Tuning a minibinder against SoxZ

The target is the thiosulfate oxidation carrier complex protein SoxZ from Campylobacterota: MARNKITAVKIKIKDGVATAKMAFSHPMMTYNQAKAKTGNADDANFITHITGKVGEETVLDISTSQFFSKNPIFKFQFKCDSFKVGRKLTGRELDNGVKRKETEYGDSLKIIAMDRKGETYEKEVELTAKKR

The starting binder is: DFEDLDVELDVIEINVNGRIIRLEVQVQGGDTIDVEKVEVREEGDRVIITIIARNRDGDVLIIRLHLDKADFEALAAQ

This is the structural model for those sequences.
Amino acid sequence: MARNKITAVKIKIKDGVATAKMAFSHPMMTYNQAKAKTGNADDANFITHITGKVGEETVLDISTSQFFSKNPIFKFQFKCDSFKVGRKLTGRELDNGVKRKETEYGDSLKIIAMDRKGETYEKEVELTAKKR
Amino acid sequence: DFEDLDVELDVIEINVNGRIIRLEVQVQGGDTIDVEKVEVREEGDRVIITIIARNRDGDVLIIRLHLDKADFEALAAQ
């Protein structure tokens, strides 16, 4: 089975600002690198599109060529006052199998990426913060 | 976790009417990023900020940030 090349999406929320960090496991082979390695520049492959959504709201849209390095990390911030932020369980609560009430779940950020060869990947993370 | 990850990221930082917007990215060809254009467009109660940047090799990155107009107005000025 093909592995999801979005290896992580993490959120940290402070003072109504979400910091999102995403990591990819992708070769990001440029045209020059492909030509040198295989003799065919058309073997190049790199992420060309990244979209970030919370529910139906787009917060991020990237279009690019061979800009990103191999196994890249991208980090951006967005205001999240208009989105629902859930309560992050403590380590003790997780160990004790505590379940959150329905009102304690937040909205999720979904990252959707596509590479030059047309493969798509997606990964979600809930918007959570430690208690107020 | 990757919050503790000690990876040096290249920074795209723009100033839009005193509002600082910062993004961090790993770039092909080194750490030079040239911000070629910044455009701000209102669409109803949304603001779309378009950033066009190039790395040292001239490769293009187009970023669109979508914000509520209220969120855009609340961004801190430097």

The site centers on the target loop carrying F67 and F68 and the strands on either side. Binder strand 5 pairs with target residues 59–65, while strand 2 and its following loop run along target residues 69–75. The binder's N-terminal loop lies near target K10 and K21. Structures and binding effects here are model predictions, and experiments might show otherwise. Each candidate is compared with the parent, the best design so far, and all changes are in the binder.

The first candidate combines D1→E, Q26→E and R54→Y. D1 grazes target K10 and R54 grazes target F67, while Q26 rests on target P72 and hydrogen-bonds to the backbone of target S69 and I73. Introducing these changes sharply decreases predicted affinity. E1 and Y54 hold no steady contact, and E26 keeps only the S69 bond. Glutamate lacks the amide NH₂ that can donate to a backbone carbonyl, which may explain part of the loss.

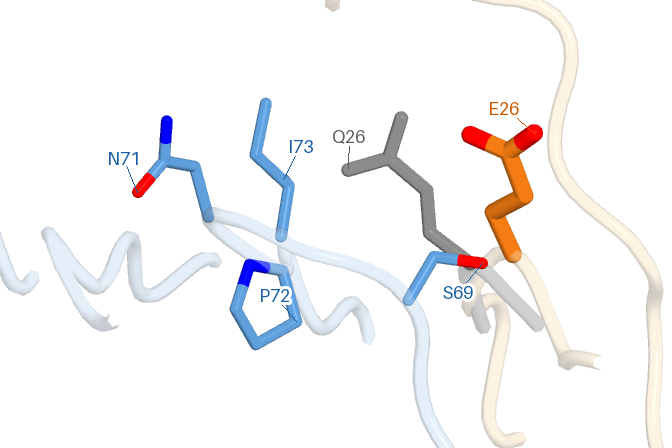
Q26→E beside target S69, P72 and I73, with the old side chain gray, the new one orange and target residues blue. Each close-up shows one of several predicted models, with close polar atoms joined by dashes; the text follows the consensus of the predictions, so the two can differ.

Next come V27→Y, D59→E and V60→S. V27 lies against target F67, D59 hydrogen-bonds to target Q66, and V60 makes backbone bonds to target T64 and S65. Modeled together, they appear to impair binding severely. The candidate cannot be placed reliably on the target. Crowding by tyrosine or loss of valine's preference for strands could contribute.

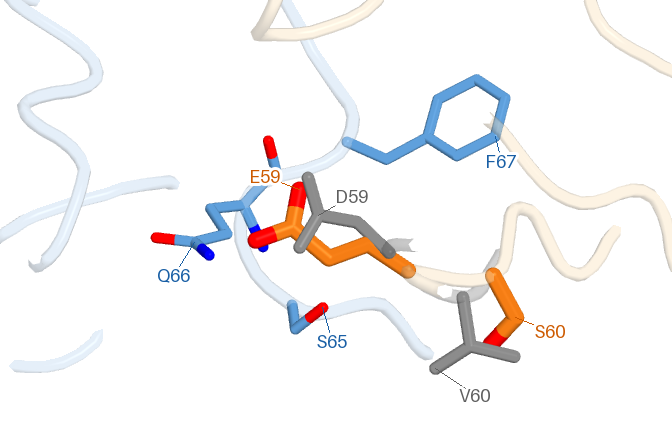
V60→S and D59→E laid onto the parent's pose, near target S65, Q66 and F67.

I14→V shortens a strand 1 residue with no steady target contact. The predicted binding outcome, relative to the parent, is a gain. V14 makes no steady contact either, so any benefit is presumably indirect, perhaps through the binder's own packing. This candidate becomes the parent.

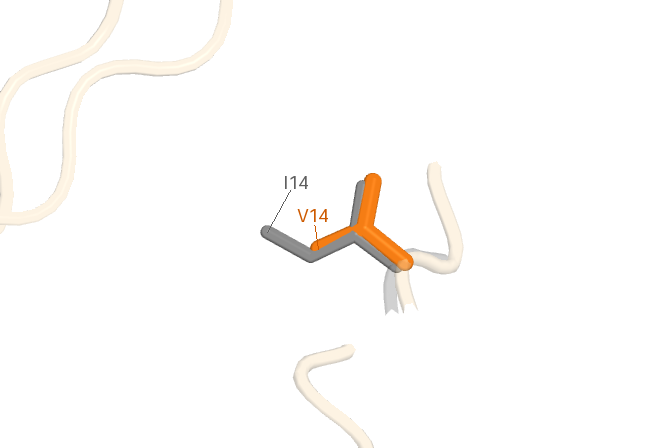
I14→V, with no target residue near enough to draw.

N55→H alters a strand 4 residue that sits against target F67. Introducing it greatly lowers predicted affinity, and no dependable pose emerges. Since the change is made alone, it marks position 55 as sensitive. The space beside F67 may be too tight for a larger side chain.

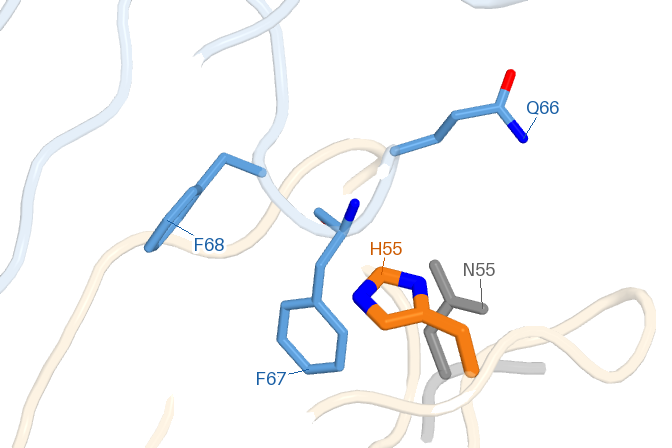
N55→H laid onto the parent's pose, near target Q66, F67 and F68.

D1→L replaces the terminal aspartate that brushes target K10. In the model, it appears to impair binding. L1 finds no steady partner, binder L5 leaves target K10 and A23, and binder L9 leaves target K75. Losing an acid near lysines might matter, though glutamate here was also part of a losing candidate.

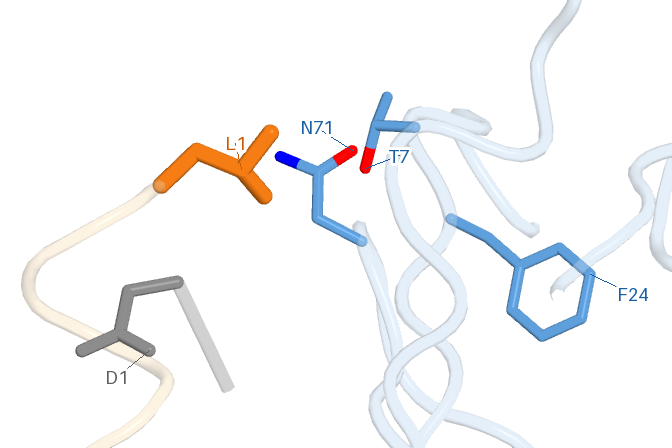
D1→L with the old binder laid onto the new pose, near target T7, F24 and N71.

The next candidate pairs E3→F with R22→W. E3 only skims target K12 and K21, and R22 has no steady contact. Against the parent, the computed outcome is a large loss. With no trustworthy pose, there are no contacts to explain why trading these charges for aromatic rings fares poorly.

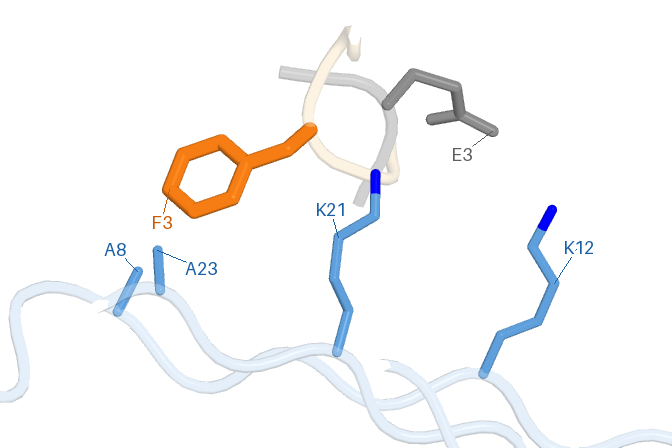
E3→F near target A8, K12, K21 and A23.

Q26→E returns with V27→F and V60→T. In the parent, Q26 engages target S69, P72 and I73, V27 meets target F67, and V60 bonds to target T64 and S65. Introducing the three sharply reduces predicted affinity. E26 again loses P72 and I73, F27 shifts to target F68 and S69, and T60 loses the backbone bonds. Weakened pairing on both sides of the target loop is a likely cause.

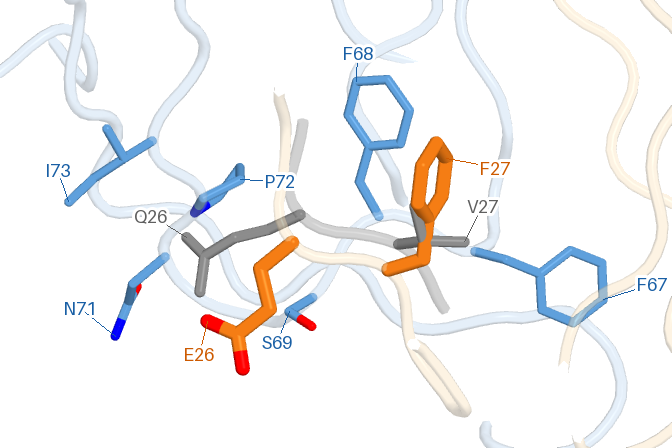
Q26→E and V27→F near target F67, F68, S69, P72 and I73.

L9→F, N55→K and V60→K follow. L9 touches target I73 and K75, N55 meets target F67, and V60 pairs with the target backbone. As modeled, the set appears to weaken binding. F9 keeps only I73, K55 merely grazes F67, and K60 loses the backbone bonds. The result fits a preference for asparagine at 55 and valine at 60, without separating their effects.

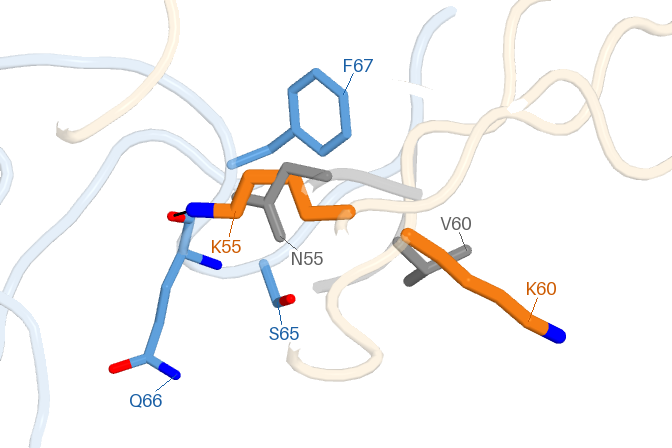
V60→K and N55→K near target S65, Q66 and F67.

Now consider V25→M, V27→T and H66→P. V25 contacts target F68 and F74, V27 contacts target F67, and H66 touches target T58 and pairs with the backbone of target V59. Compared with the parent, the predicted outcome is a gain. M25 reaches F67 as well as F68 and F74. T27 stays against F67 and adds a hydrogen bond to its backbone. P66, lacking a backbone NH, gives up its bond but still touches V59. Flexible methionine and valine-sized threonine plausibly suit the aromatic cluster, though neither is tested alone. All three changes carry forward.

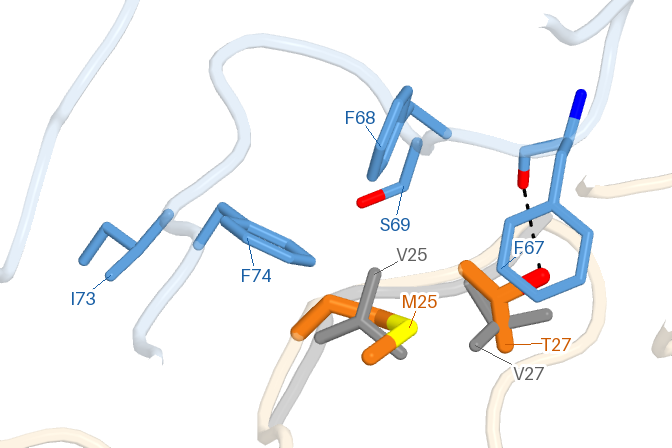
V25→M and V27→T near target F67, F68, S69 and F74.

R19→Y and Q26→N come next. R19 sits near the like charge of target K79, and Q26 engages target S69, P72 and I73. Introducing the pair increases predicted affinity. Y19 barely reaches K79, while N26 preserves glutamine's contacts. Relief of repulsion, a better fit of the shorter amide, or both may be responsible. Both changes enter the parent.

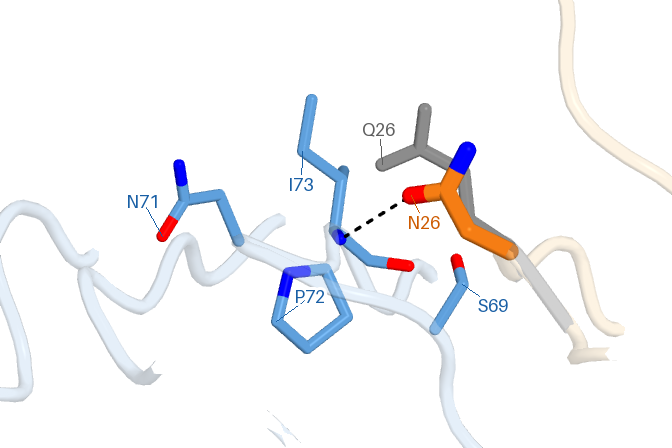
Q26→N near target S69, N71, P72 and I73.

E39→T and E43→D alter strand 3 residues without steady target contacts. In the model, they appear to leave binding essentially unaffected. The replacements also stay clear of the target, which probably explains the tolerance. The parent stays.

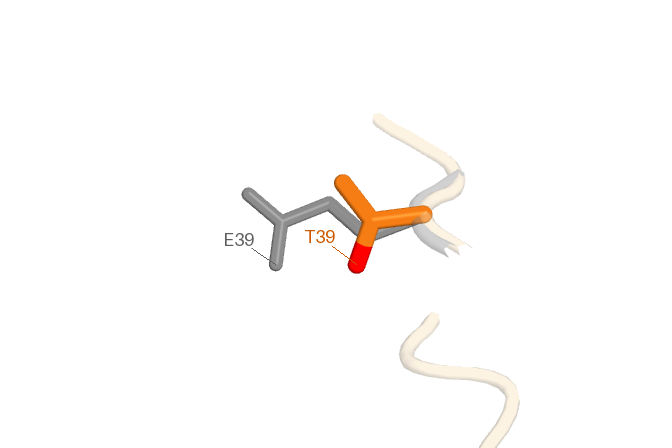
E39→T, with no target residue near enough to draw.

L23→M and L61→M exchange leucines that rest on target F76 and on target F67 and F68, respectively. The computed outcome relative to the parent is a wash. M23 adds target F74 and M61 adds target I62 and T64, but binder I62 leaves target S63 and binder I63 leaves F74. Contacts seem to be traded with little net benefit, and the leucines remain.

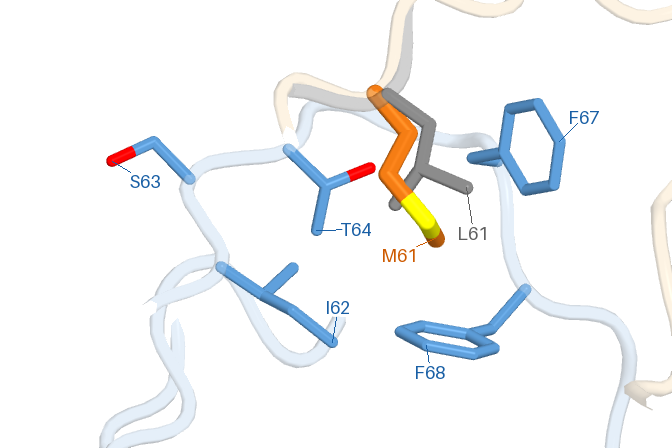
L61→M near target I62, T64, F67 and F68.

L5→Y changes a residue nestled against target K10, K21, A23 and I73. Introducing it leaves predicted affinity about unchanged. Yet Y5 has no steady contact, and binder F2 loses its backbone bond to target K21. These contacts seem to contribute less than their extent suggests. L5 is retained.

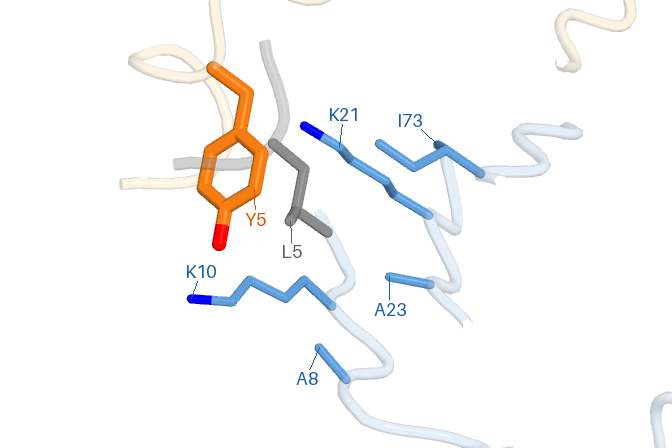
L5→Y near target K10, K21, A23 and I73.

L9→D, M25→Y and D71→F are tried together. L9 touches target I73, M25 spans target F67, F68 and F74, and D71 lies against target K79. Their modeled effect is weaker binding. D9 loses its contact, Y25 loses F67, and F71 stays on K79. Binder N26 also loses target P72 and its backbone pairing with I73. A rigid ring at 25 may displace the neighboring loop, and aspartate is a poor partner for isoleucine.

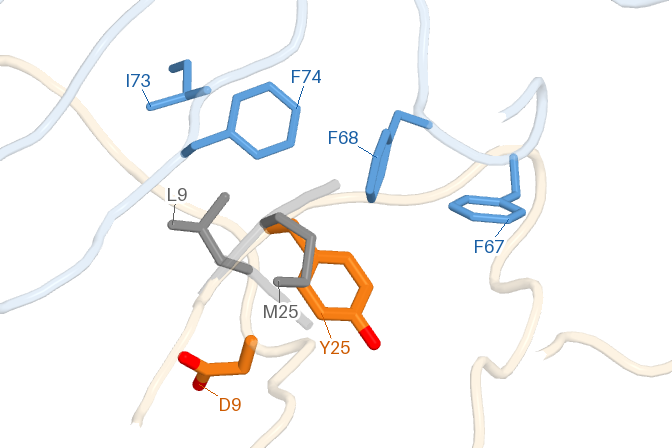
M25→Y and L9→D near target F67, F68, I73 and F74.

L23→M and L61→M return with A53→I. The leucines lie on the target's phenylalanines, while A53 hardly reaches target F67. Against the parent, the predicted result is again a wash. I53 now presses on F67 and the methionines make the same contacts as before. However, binder M25 leaves target F68, and binder N26 and V60 lose backbone bonds to target S69 and S65. The added bulk may cost as much as it contributes, and the parent stands.

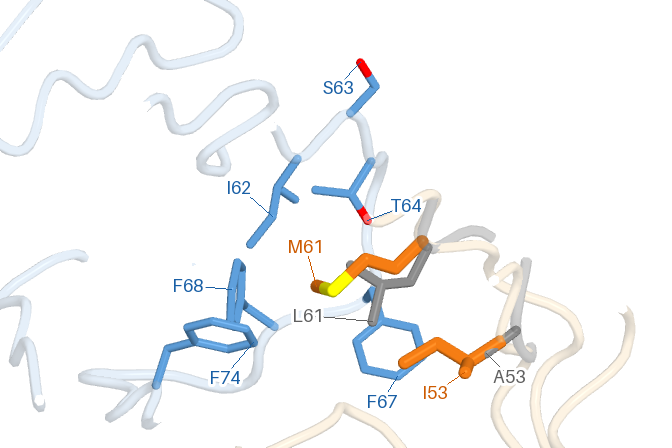
L61→M and A53→I near target I62, T64, F67, F68 and F74.

E3→F and R22→W are now tried on the current parent, where E3 skims target K12 and K21, and R22 skims target K75 and F76. Introducing them greatly decreases predicted affinity. This time a pose forms, with F3 on target K10 and K21, and W22 against target T19, K75, F76 and Q77. But binder M25 leaves target F67 and binder N26 leaves target P72, so the new peripheral contacts may come at the center's expense.

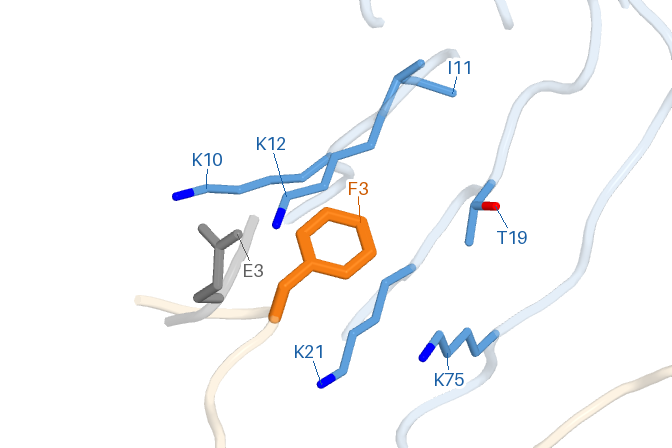
E3→F near target K10, K12, T19 and K21.

The best design overall carries I14→V, R19→Y, V25→M, Q26→N, V27→T and H66→P, and is predicted to bind far better than the start: DFEDLDVELDVIEVNVNGYIIRLEMNTQGGDTIDVEKVEVREEGDRVIITIIARNRDGDVLIIRLPLDKADFEALAAQ

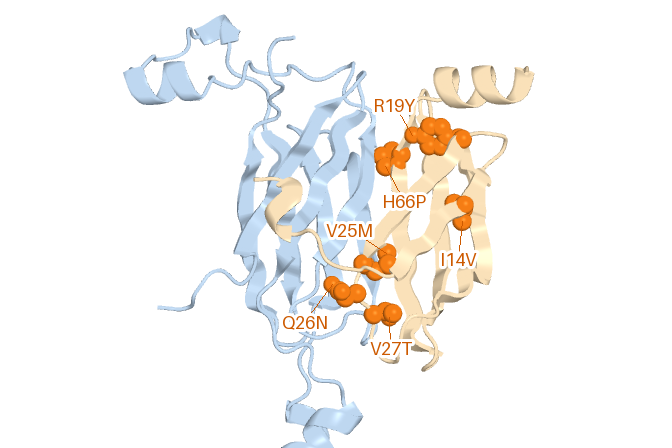
The final complex, with the target pale blue, the binder pale orange and side chains that differ from the start as orange spheres.

The predictions favor a binder that pairs with the target backbone on both sides of the F67 loop, through binder residues 24–28 and 60–64. Against target F67, F68, F74 and F76, they favor nonaromatic hydrophobic side chains: methionine at binder position 25, and leucine or methionine at 23 and 61. Binder position 26 appears to suit a neutral amide, 27 a small side chain such as threonine, 55 asparagine and 60 valine. Near target K79, the favored design has no positive charge at binder position 19.

The predictions disfavor histidine at binder position 55 and leucine at 1. From combined changes, and so less certainly, they also disfavor glutamate at 26, aromatic rings at 25 or 27, replacing V60, and aromatics at 3 and 22 together. Additional contacts appear to offer little when they disturb the backbone pairing or the fit around target F67.